Substitutions in a nanobody against a bacterial 2OG-Fe dioxygenase family protein

The target was a bacterial 2OG-Fe dioxygenase family protein: MKKTTHTTEPFYLELGQLTRQCVNHLSPSFDRLPNNPYADGSYRIRRYSRFCFLQGHLEHLPTHPFVQDESINHFQGNVVRRYEELEGVVIEDPMFLEMFEHFKHMSGVEYGTHIEVHQLRIFADHQKAEVAPEGIHQDGFDRIGIYVIQRHNIEGGSINVHLSENSPAFISHAFDHGEFVILNDKKFFHSAKAIEPSDGDLGYMDVFVLTANLYH

The starting nanobody, numbered sequentially rather than by an antibody scheme, was: QVQLQESGGGLVQAGGSLRLSCAASGRTDGLDNMGWYRQAPGKERELVATIGTGGRTLYADSVRGRFTIARDNAKNTVYLQMNSLNPEDTAVYYCNAARFGAFGLSSIDYWGQGTQVTVSS

Structure prediction before any mutation:
Amino acid sequence: MKKTTHTTEPFYLELGQLTRQCVNHLSPSFDRLPNNPYADGSYRIRRYSRFCFLQGHLEHLPTHPFVQDESINHFQGNVVRRYEELEGVVIEDPMFLEMFEHFKHMSGVEYGTHIEVHQLRIFADHQKAEVAPEGIHQDGFDRIGIYVIQRHNIEGGSINVHLSENSPAFISHAFDHGEFVILNDKKFFHSAKAIEPSDGDLGYMDVFVLTANLYH
Amino acid sequence: QVQLQESGGGLVQAGGSLRLSCAASGRTDGLDNMGWYRQAPGKERELVATIGTGGRTLYADSVRGRFTIARDNAKNTVYLQMNSLNPEDTAVYYCNAARFGAFGLSSIDYWGQGTQVTVSS
């Protein structure tokens, strides 16, 4: 039985900015992301971890494969994906916890909530790279936070928010270093534009994505 | 829906070559990567090679340098040129096409029926 004090109707989205110190602290580990052995590994590498968000610290939850919620896509036969955990030096960095505090303060995520974290680098070299090849969609989370940590030698990559699968974006923004959005991914649809290298050399975009479902 | 039609499998002697092809039809807009997985008896299905619409490729270490993946976006068709085949390449080869949501937070995979490749020693 879900608690009646938690609804998704009051929260839509919030925008914010990480401090330069936070960006500087979190950026270096993106250079140590491992190879991605799955189909998107040609342009995207990542680490994945799950946490229980507690007052003053994070409890690192056991390793689990990343799988889409069966209720959303159970009959399509998706590939089960197993990624390396976030590095200990990232998890223990105070700046990492501050991202979770923004997630709580701005979107109503409570202590005790399980939060999934994706740490991603998306490459664009010589050709554009799709950030959201499926187009306008929902991933089915009560809250999703997208924190752009850095952009290097790229154009594009706007994050778009839509009222429906068939509506134009009512928010479209190419997030810069430290900018983030937290949105209700059950109320809105989202998409993203491809990234392109600015001058023909390697470009990339580094992102943390936090996801949560309320009422755990 | 997306339908994948494979062709080109068969029996070949070690050191030989085969070329697989796979055509996608149906709702093909928004497909990101197309490629090939393989599954040998008693083993898990593993990625062989994949190529995105922009031409970026990824190969399994076991096939790098021997296999080449290519894509014709106008025909929604992917090709796998397999050279210097050895008996360990014997498997059912499955065409795969994928749609990825933003940041890979969701995905949908489509599969062909599979085509047998058998490499005799």

All structures were predicted, and every binding outcome was computed from their interfaces rather than measured.

The first mutant combined T53R in CDR2 with D109E in CDR3. T53 had no steady contact, while D109 hydrogen-bonded to target N78 and V79 and formed a salt bridge with R81. The pair improved predicted binding and became the parent sequence. The pose shifted: E109 kept only the salt bridge, R53 grazed the target, and framework Y37 gained target A39 and V79 as binder D32 left target Y43 and P133. The longer acid may have allowed a better seating, though neither substitution was tested alone.

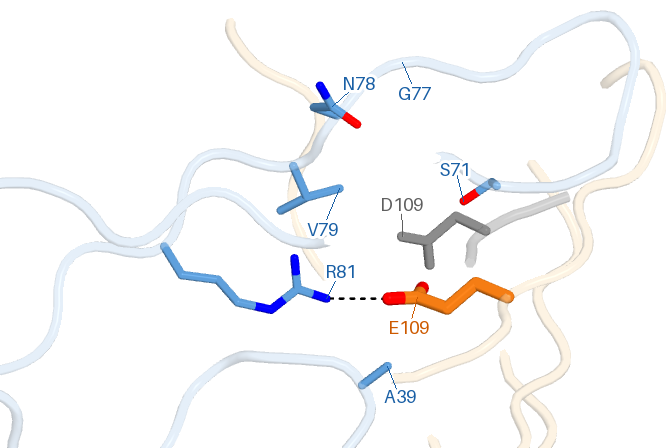
D109E near target N78, V79 and R81, with the old side chain gray, the new one orange and target residues blue. Here and below, any dashes link polar atoms that lie close in one sampled model; the description keeps to bonds found in a majority of the models.

Next came G52L in CDR2 and G101W in CDR3, replacing glycines that only brushed the target, one at S42 and the other at R44 and H137. The combination was about neutral for predicted binding, and the parent sequence stayed. L52 lay against target S42, Y43 and D125, and W101 against G135 and H137. Binder residues 102, 104 and 105 lost contacts, however, which may have offset the gains.

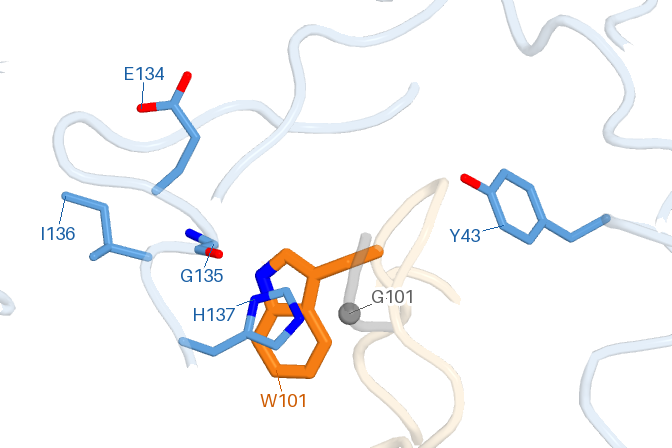
G101W beside target G135 and H137.

D29F and N33T both fell in CDR1. D29 had sat near the like charge of target E134, and N33 had hydrogen-bonded to target A39 and S42. Following these substitutions, the nanobody was predicted to bind more strongly, and both were kept. F29 rested on target E134, and T33 on A39 and Y43. Relief of charge repulsion and added packing were both plausible contributors.

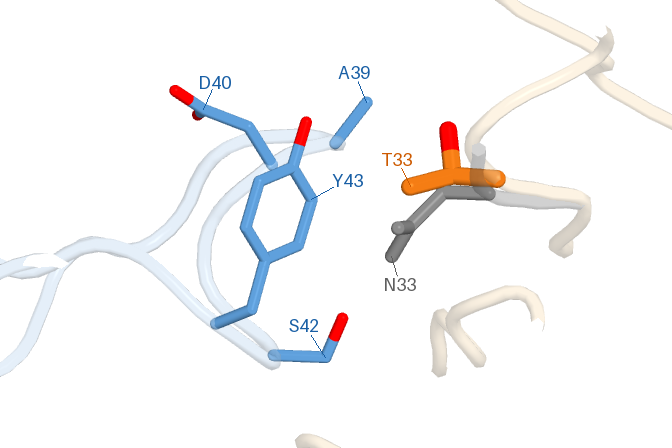
N33T among target A39, S42 and Y43.

In CDR3, L105E was paired with S107Y. L105 had packed against target F66, H118, D139 and V209, and the S107 backbone had bonded to target Q68. With these applied, predicted binding was greatly reduced, and neither was kept. Y107 made extensive contacts with target F66, V67, Q68 and R81, while E105 bonded to target H190 but lay close to D139. Placing a carboxylate beside another in a partly hydrophobic site probably cost more than the new bonds returned.

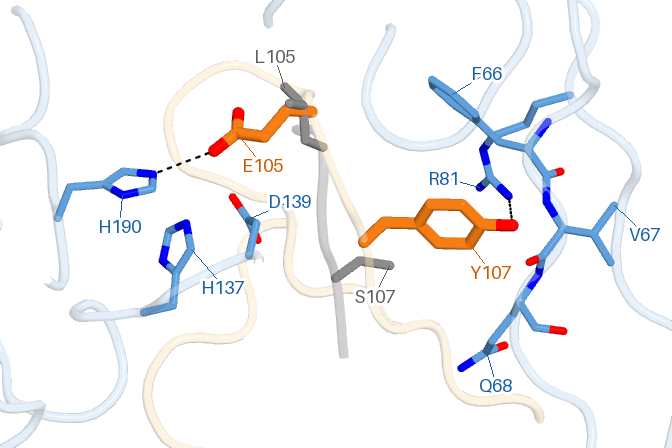
L105E and S107Y with target F66, Q68, R81, D139 and H190.

Another CDR3 mutant carried F103Q and S107D. F103 had occupied a hydrophobic pocket formed by target strand residues I122, I146, I159, V207 and V209, and S107 had its backbone bond to target Q68. The pair weakened predicted binding and was dropped. Q103 bonded to target H190 but retained only I146 and V209 of that pocket. D107 formed salt bridges with target R44 and R81, though near the like charge of D40. Lost aromatic packing was a likely cause.

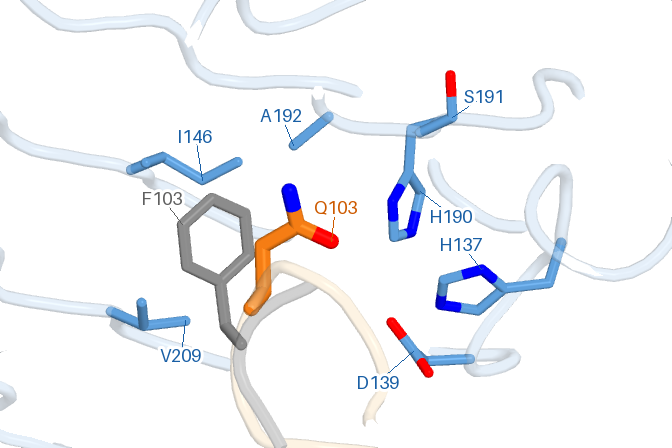
F103Q near target I146, H190 and V209.

R99I and S107G, also in CDR3, replaced an arginine that scarcely reached target E134 and the serine bonded to target Q68. They were favorable for predicted binding and entered the parent sequence. I99 had no lasting contact, whereas G107 made a backbone-to-backbone bond with target H74. Binder F103 also gained target L120, and framework W111 bonded to target Q76. Glycine's flexibility may have let the loop settle, although a contribution from I99 could not be excluded.

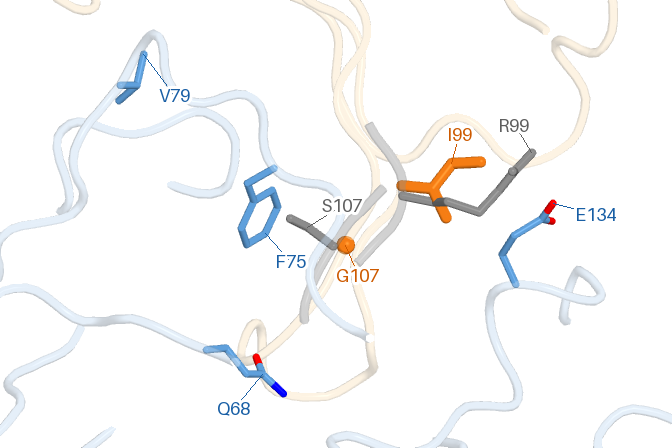
S107G and R99I with target Q68, F75, V79 and E134.

R56F in CDR2 came with L105S in CDR3. R56 had bonded to the backbone of target S42 and packed against S42 and F123, while L105 lay among target F66, H118, D139 and V209. This mutant was predicted to bind far more weakly and was set aside. It gave no reliable pose, so any explanation, such as losing two anchors at once, rested on the parent's contacts alone.

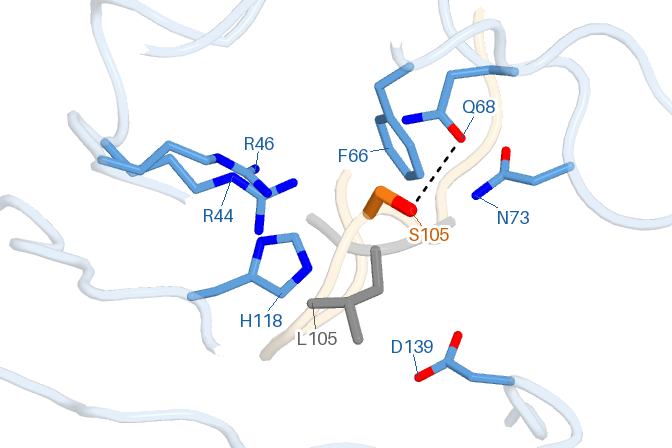
L105S with target F66, H118 and D139.

T33M in CDR1 and L58H in CDR2 altered the threonine resting on target A39 and Y43 and the leucine on target G41. With both in place, modelled binding fell sharply, so the parent sequence stood. M33 only skimmed the target, H58 touched target G41 and S42 and bonded to the N36 backbone, and binder T50 lost its bond to target A39. The longer methionine or the polar ring may have disturbed a close fit against this target loop.

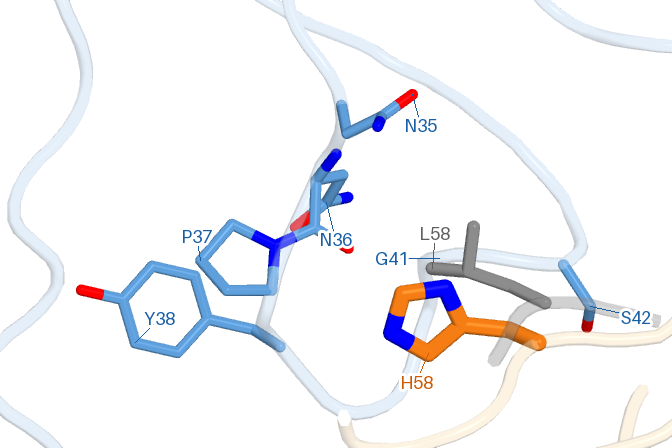
L58H beside target N36, G41 and S42.

G101S and A102F changed neighbors in CDR3. G101 had lightly touched target R44 and H137, while A102 packed against target A192 and bonded through its backbone to R44. The pair improved predicted binding and was carried forward. S101 added a backbone bond to target R44 and leaned on H137, and F102 reached target I122, I195 and M205 as well as A192. The ring probably filled hydrophobic space that alanine had left empty, though serine may have helped too.

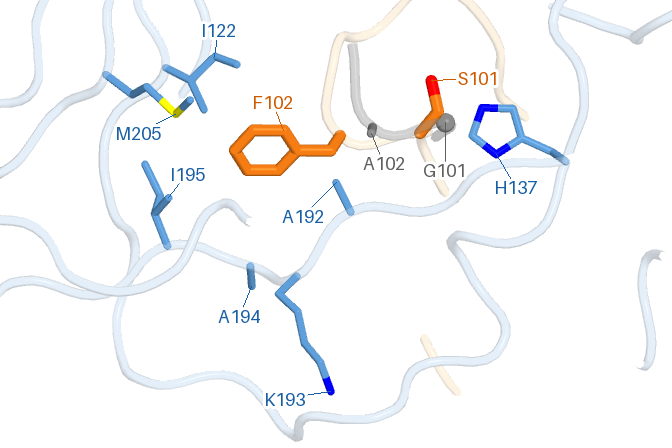
A102F and G101S among target I122, H137, A192, I195 and M205.

L58N and G107A followed, replacing the leucine that now covered target G41 and S42 and the glycine lying loosely along target H74, F75 and Q76. They were strongly unfavorable for predicted binding and were discarded. N58 bonded to the target N36 backbone but lost S42, and the A107 backbone bonded to target Q68. As in the H58 mutant, binder T50 lost its bond to target A39. Poorer packing at 58 or a less flexible backbone at 107 could each have contributed.

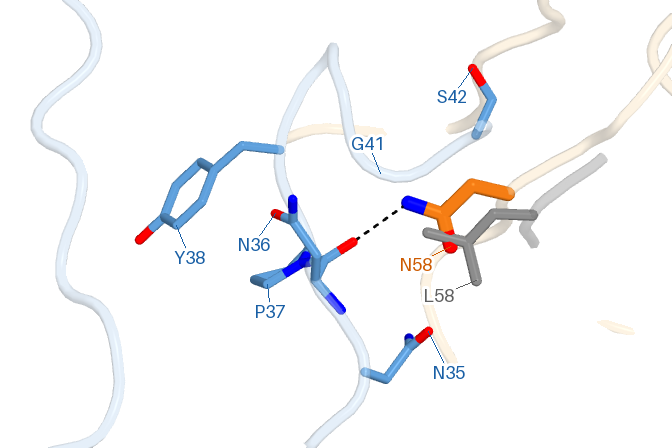
L58N beside target N36, G41 and S42.

G55Y in CDR2 was combined with F102W. The G55 backbone had bonded to target D125, and F102 had sat among target I122, A192, I195 and M205. Following these substitutions, the nanobody was expected to bind more weakly, and the parent sequence was retained. Y55 found no stable partner, and binder R53 also lost its backbone bond to target D125. W102 touched target I159 and A192 but lost the bond to R44. Both replacements may have been too bulky for the previous arrangement.

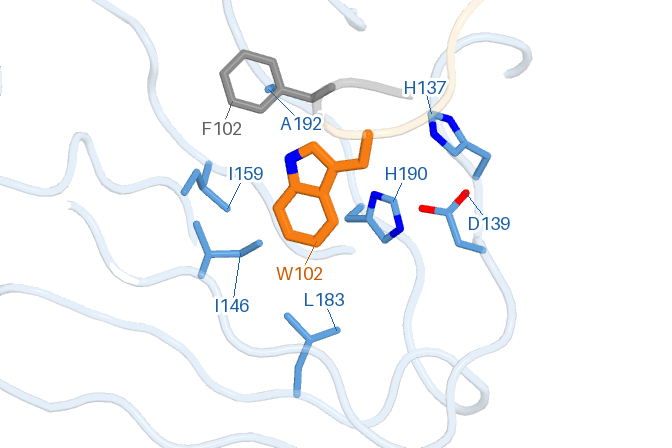
F102W near target I159 and A192, with the old binder laid onto the new pose.

G52R and S106D replaced a CDR2 glycine just within reach of target S42 and D125 and a CDR3 serine hydrogen-bonded to target D139. With these applied, computed binding was much reduced, and both were rejected. R52 formed a salt bridge with target D125, and D106 with target R81, but the pose shifted and binder T50 came away from target A39. An acid at 106 was presumably a poor partner for target D139, and the new ion pairs apparently did not repay the rearrangement.

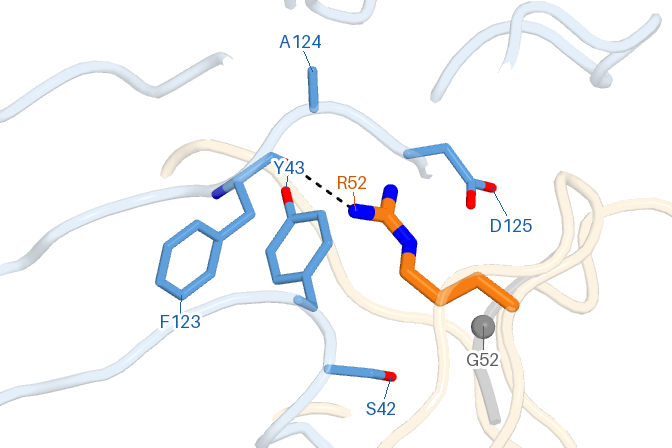
G52R with target S42, Y43, F123 and D125.

S101Y and F102Q changed the serine against target H137 and the phenylalanine in the target's I122, A192, I195 and M205 pocket. They greatly weakened predicted binding and were not kept. Y101 lay on target G135 and H137. Q102 stayed in the pocket, bonding to the backbones of target K193 and I195 but losing M205. Since tryptophan at 101 had been tolerated in an earlier background, burying a polar amide at 102 seemed the likelier problem.

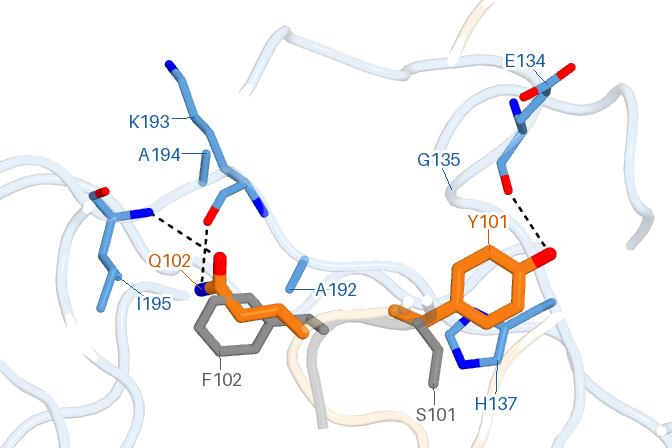
F102Q and S101Y with target G135, H137, A192, K193 and I195.

G52T was then paired with G104I in CDR3. G52 had made only glancing contact with target S42 and D125, and the G104 backbone had bonded to target R46. The pair was highly unfavorable for modelled binding, leaving the parent sequence unchanged. The pose moved, with T52 bonding to target D125, I104 meeting target R44 and H137, and binder F102 losing its own bond to R44. Given that leucine had been tolerated at 52, a branched residue at 104 may have distorted the loop.

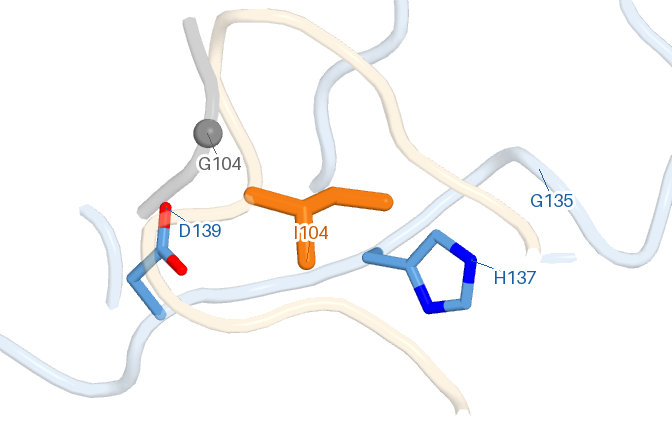
G104I near target G135, H137 and D139, with the old binder laid onto the new pose.

G107S and E109D restored two starting residues. G107 had lain lightly along target H74 to Q76, and E109 had held the salt bridge to target R81. After these reversions, the nanobody was predicted to bind much more weakly, so neither was adopted. S107 and D109 each barely reached target R81. Aspartate had made that bridge in the starting pose, but was perhaps too short in the present one.

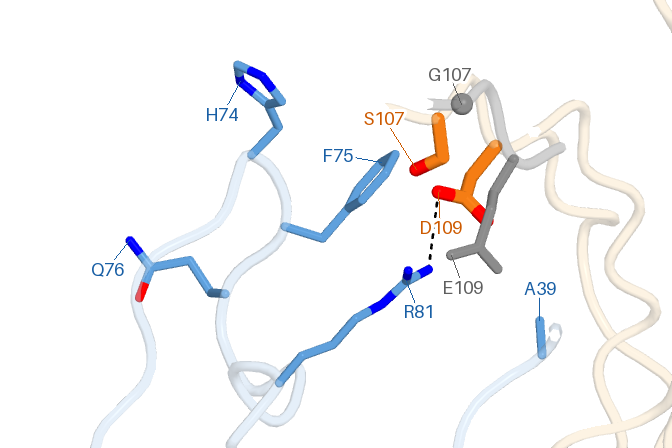
E109D and G107S with target H74, F75, Q76 and R81.

R56S and L105F replaced the arginine lying across target S42, F123 and D125 and the leucine against target H118 and D139. With both applied, predicted binding dropped steeply, and the parent sequence stayed. F105 extended its packing to target F66, I144, V209 and T211, but S56 hardly touched the target. Backbone bonds from binder R53 to target D125 and from binder G104 to target R46 also disappeared. Those losses, with the arginine's contacts, seemed to outweigh the added hydrophobic surface.

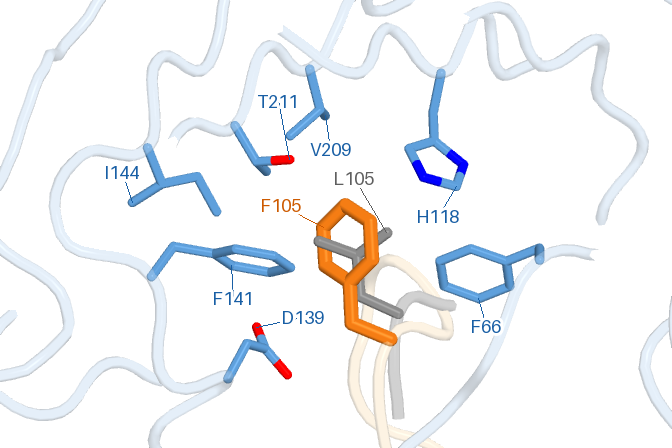
L105F among target F66, H118, D139, I144, V209 and T211.

R53D and E109R reversed two charges. R53 had bonded through its backbone to target D125, and E109 had paired with target R81. The substitutions severely weakened predicted binding and were dropped. No dependable pose emerged, so repulsion between D53 and target D125, or between R109 and target R81, remained a conjecture.

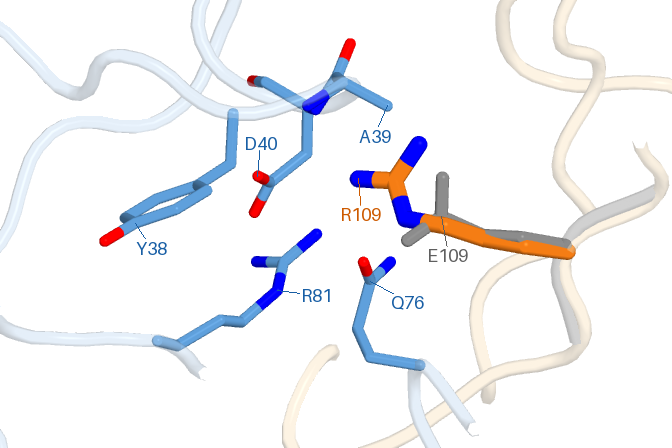
E109R near target D40, Q76 and R81, with the mutant laid onto the earlier design's pose.

T33K and L105P replaced the threonine on target A39 and Y43 and the leucine on target H118 and D139. They were very unfavorable for predicted binding and were not retained. The placement was again too uncertain to read contacts from. Lysine may have been too long for its site, and proline may have bent the CDR3 backbone.

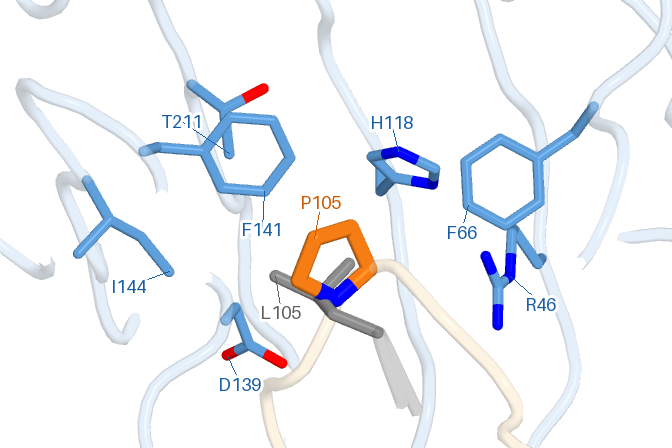
L105P with target F66, H118 and D139.

The best design overall was the parent sequence established by G101S and A102F. It carried D29F, N33T, T53R, R99I, G101S, A102F, S107G and D109E, had a confidently modelled interface, and was predicted to bind far better than the starting nanobody.

Its sequence was: QVQLQESGGGLVQAGGSLRLSCAASGRTFGLDTMGWYRQAPGKERELVATIGRGGRTLYADSVRGRFTIARDNAKNTVYLQMNSLNPEDTAVYYCNAAIFSFFGLSGIEYWGQGTQVTVSS

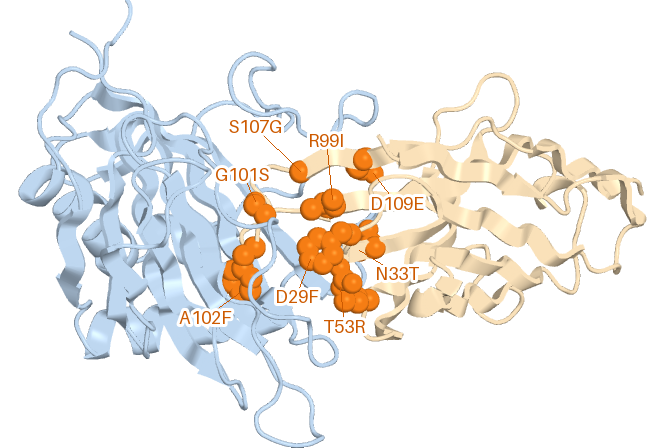
The whole final complex, with the target pale blue, the binder pale orange and side chains that differ from the start as orange spheres.

Taken together, the predictions favored a hydrophobic CDR3 tip set against the target's strands, although paired substitutions made each single-position preference an inference. Phenylalanine suited binder position 102, against target I122, A192, I195 and M205, and position 103, against target L120, I122, I146, I159, V207 and V209. Around these they favored serine at 101, glycines at 104 and 107, leucine at 105, a serine at 106 to bond with target D139, and a glutamate at 109 to reach target R81.

A second patch held target P37 to Y43 through binder Y37, L47 and T50, a compact threonine at 33, arginine at 56 and leucine at 58, while the binder backbone from 53 to 55 bonded to target D125. The predictions disfavored mutants with polar residues at 58, 102, 103 or 105, larger side chains at 33, 55 or 104, tryptophan at 102, or like charges facing target D139 or R81. Extra contacts were no guarantee of better predicted binding, especially when existing hydrophobic packing or backbone bonds were given up to make them.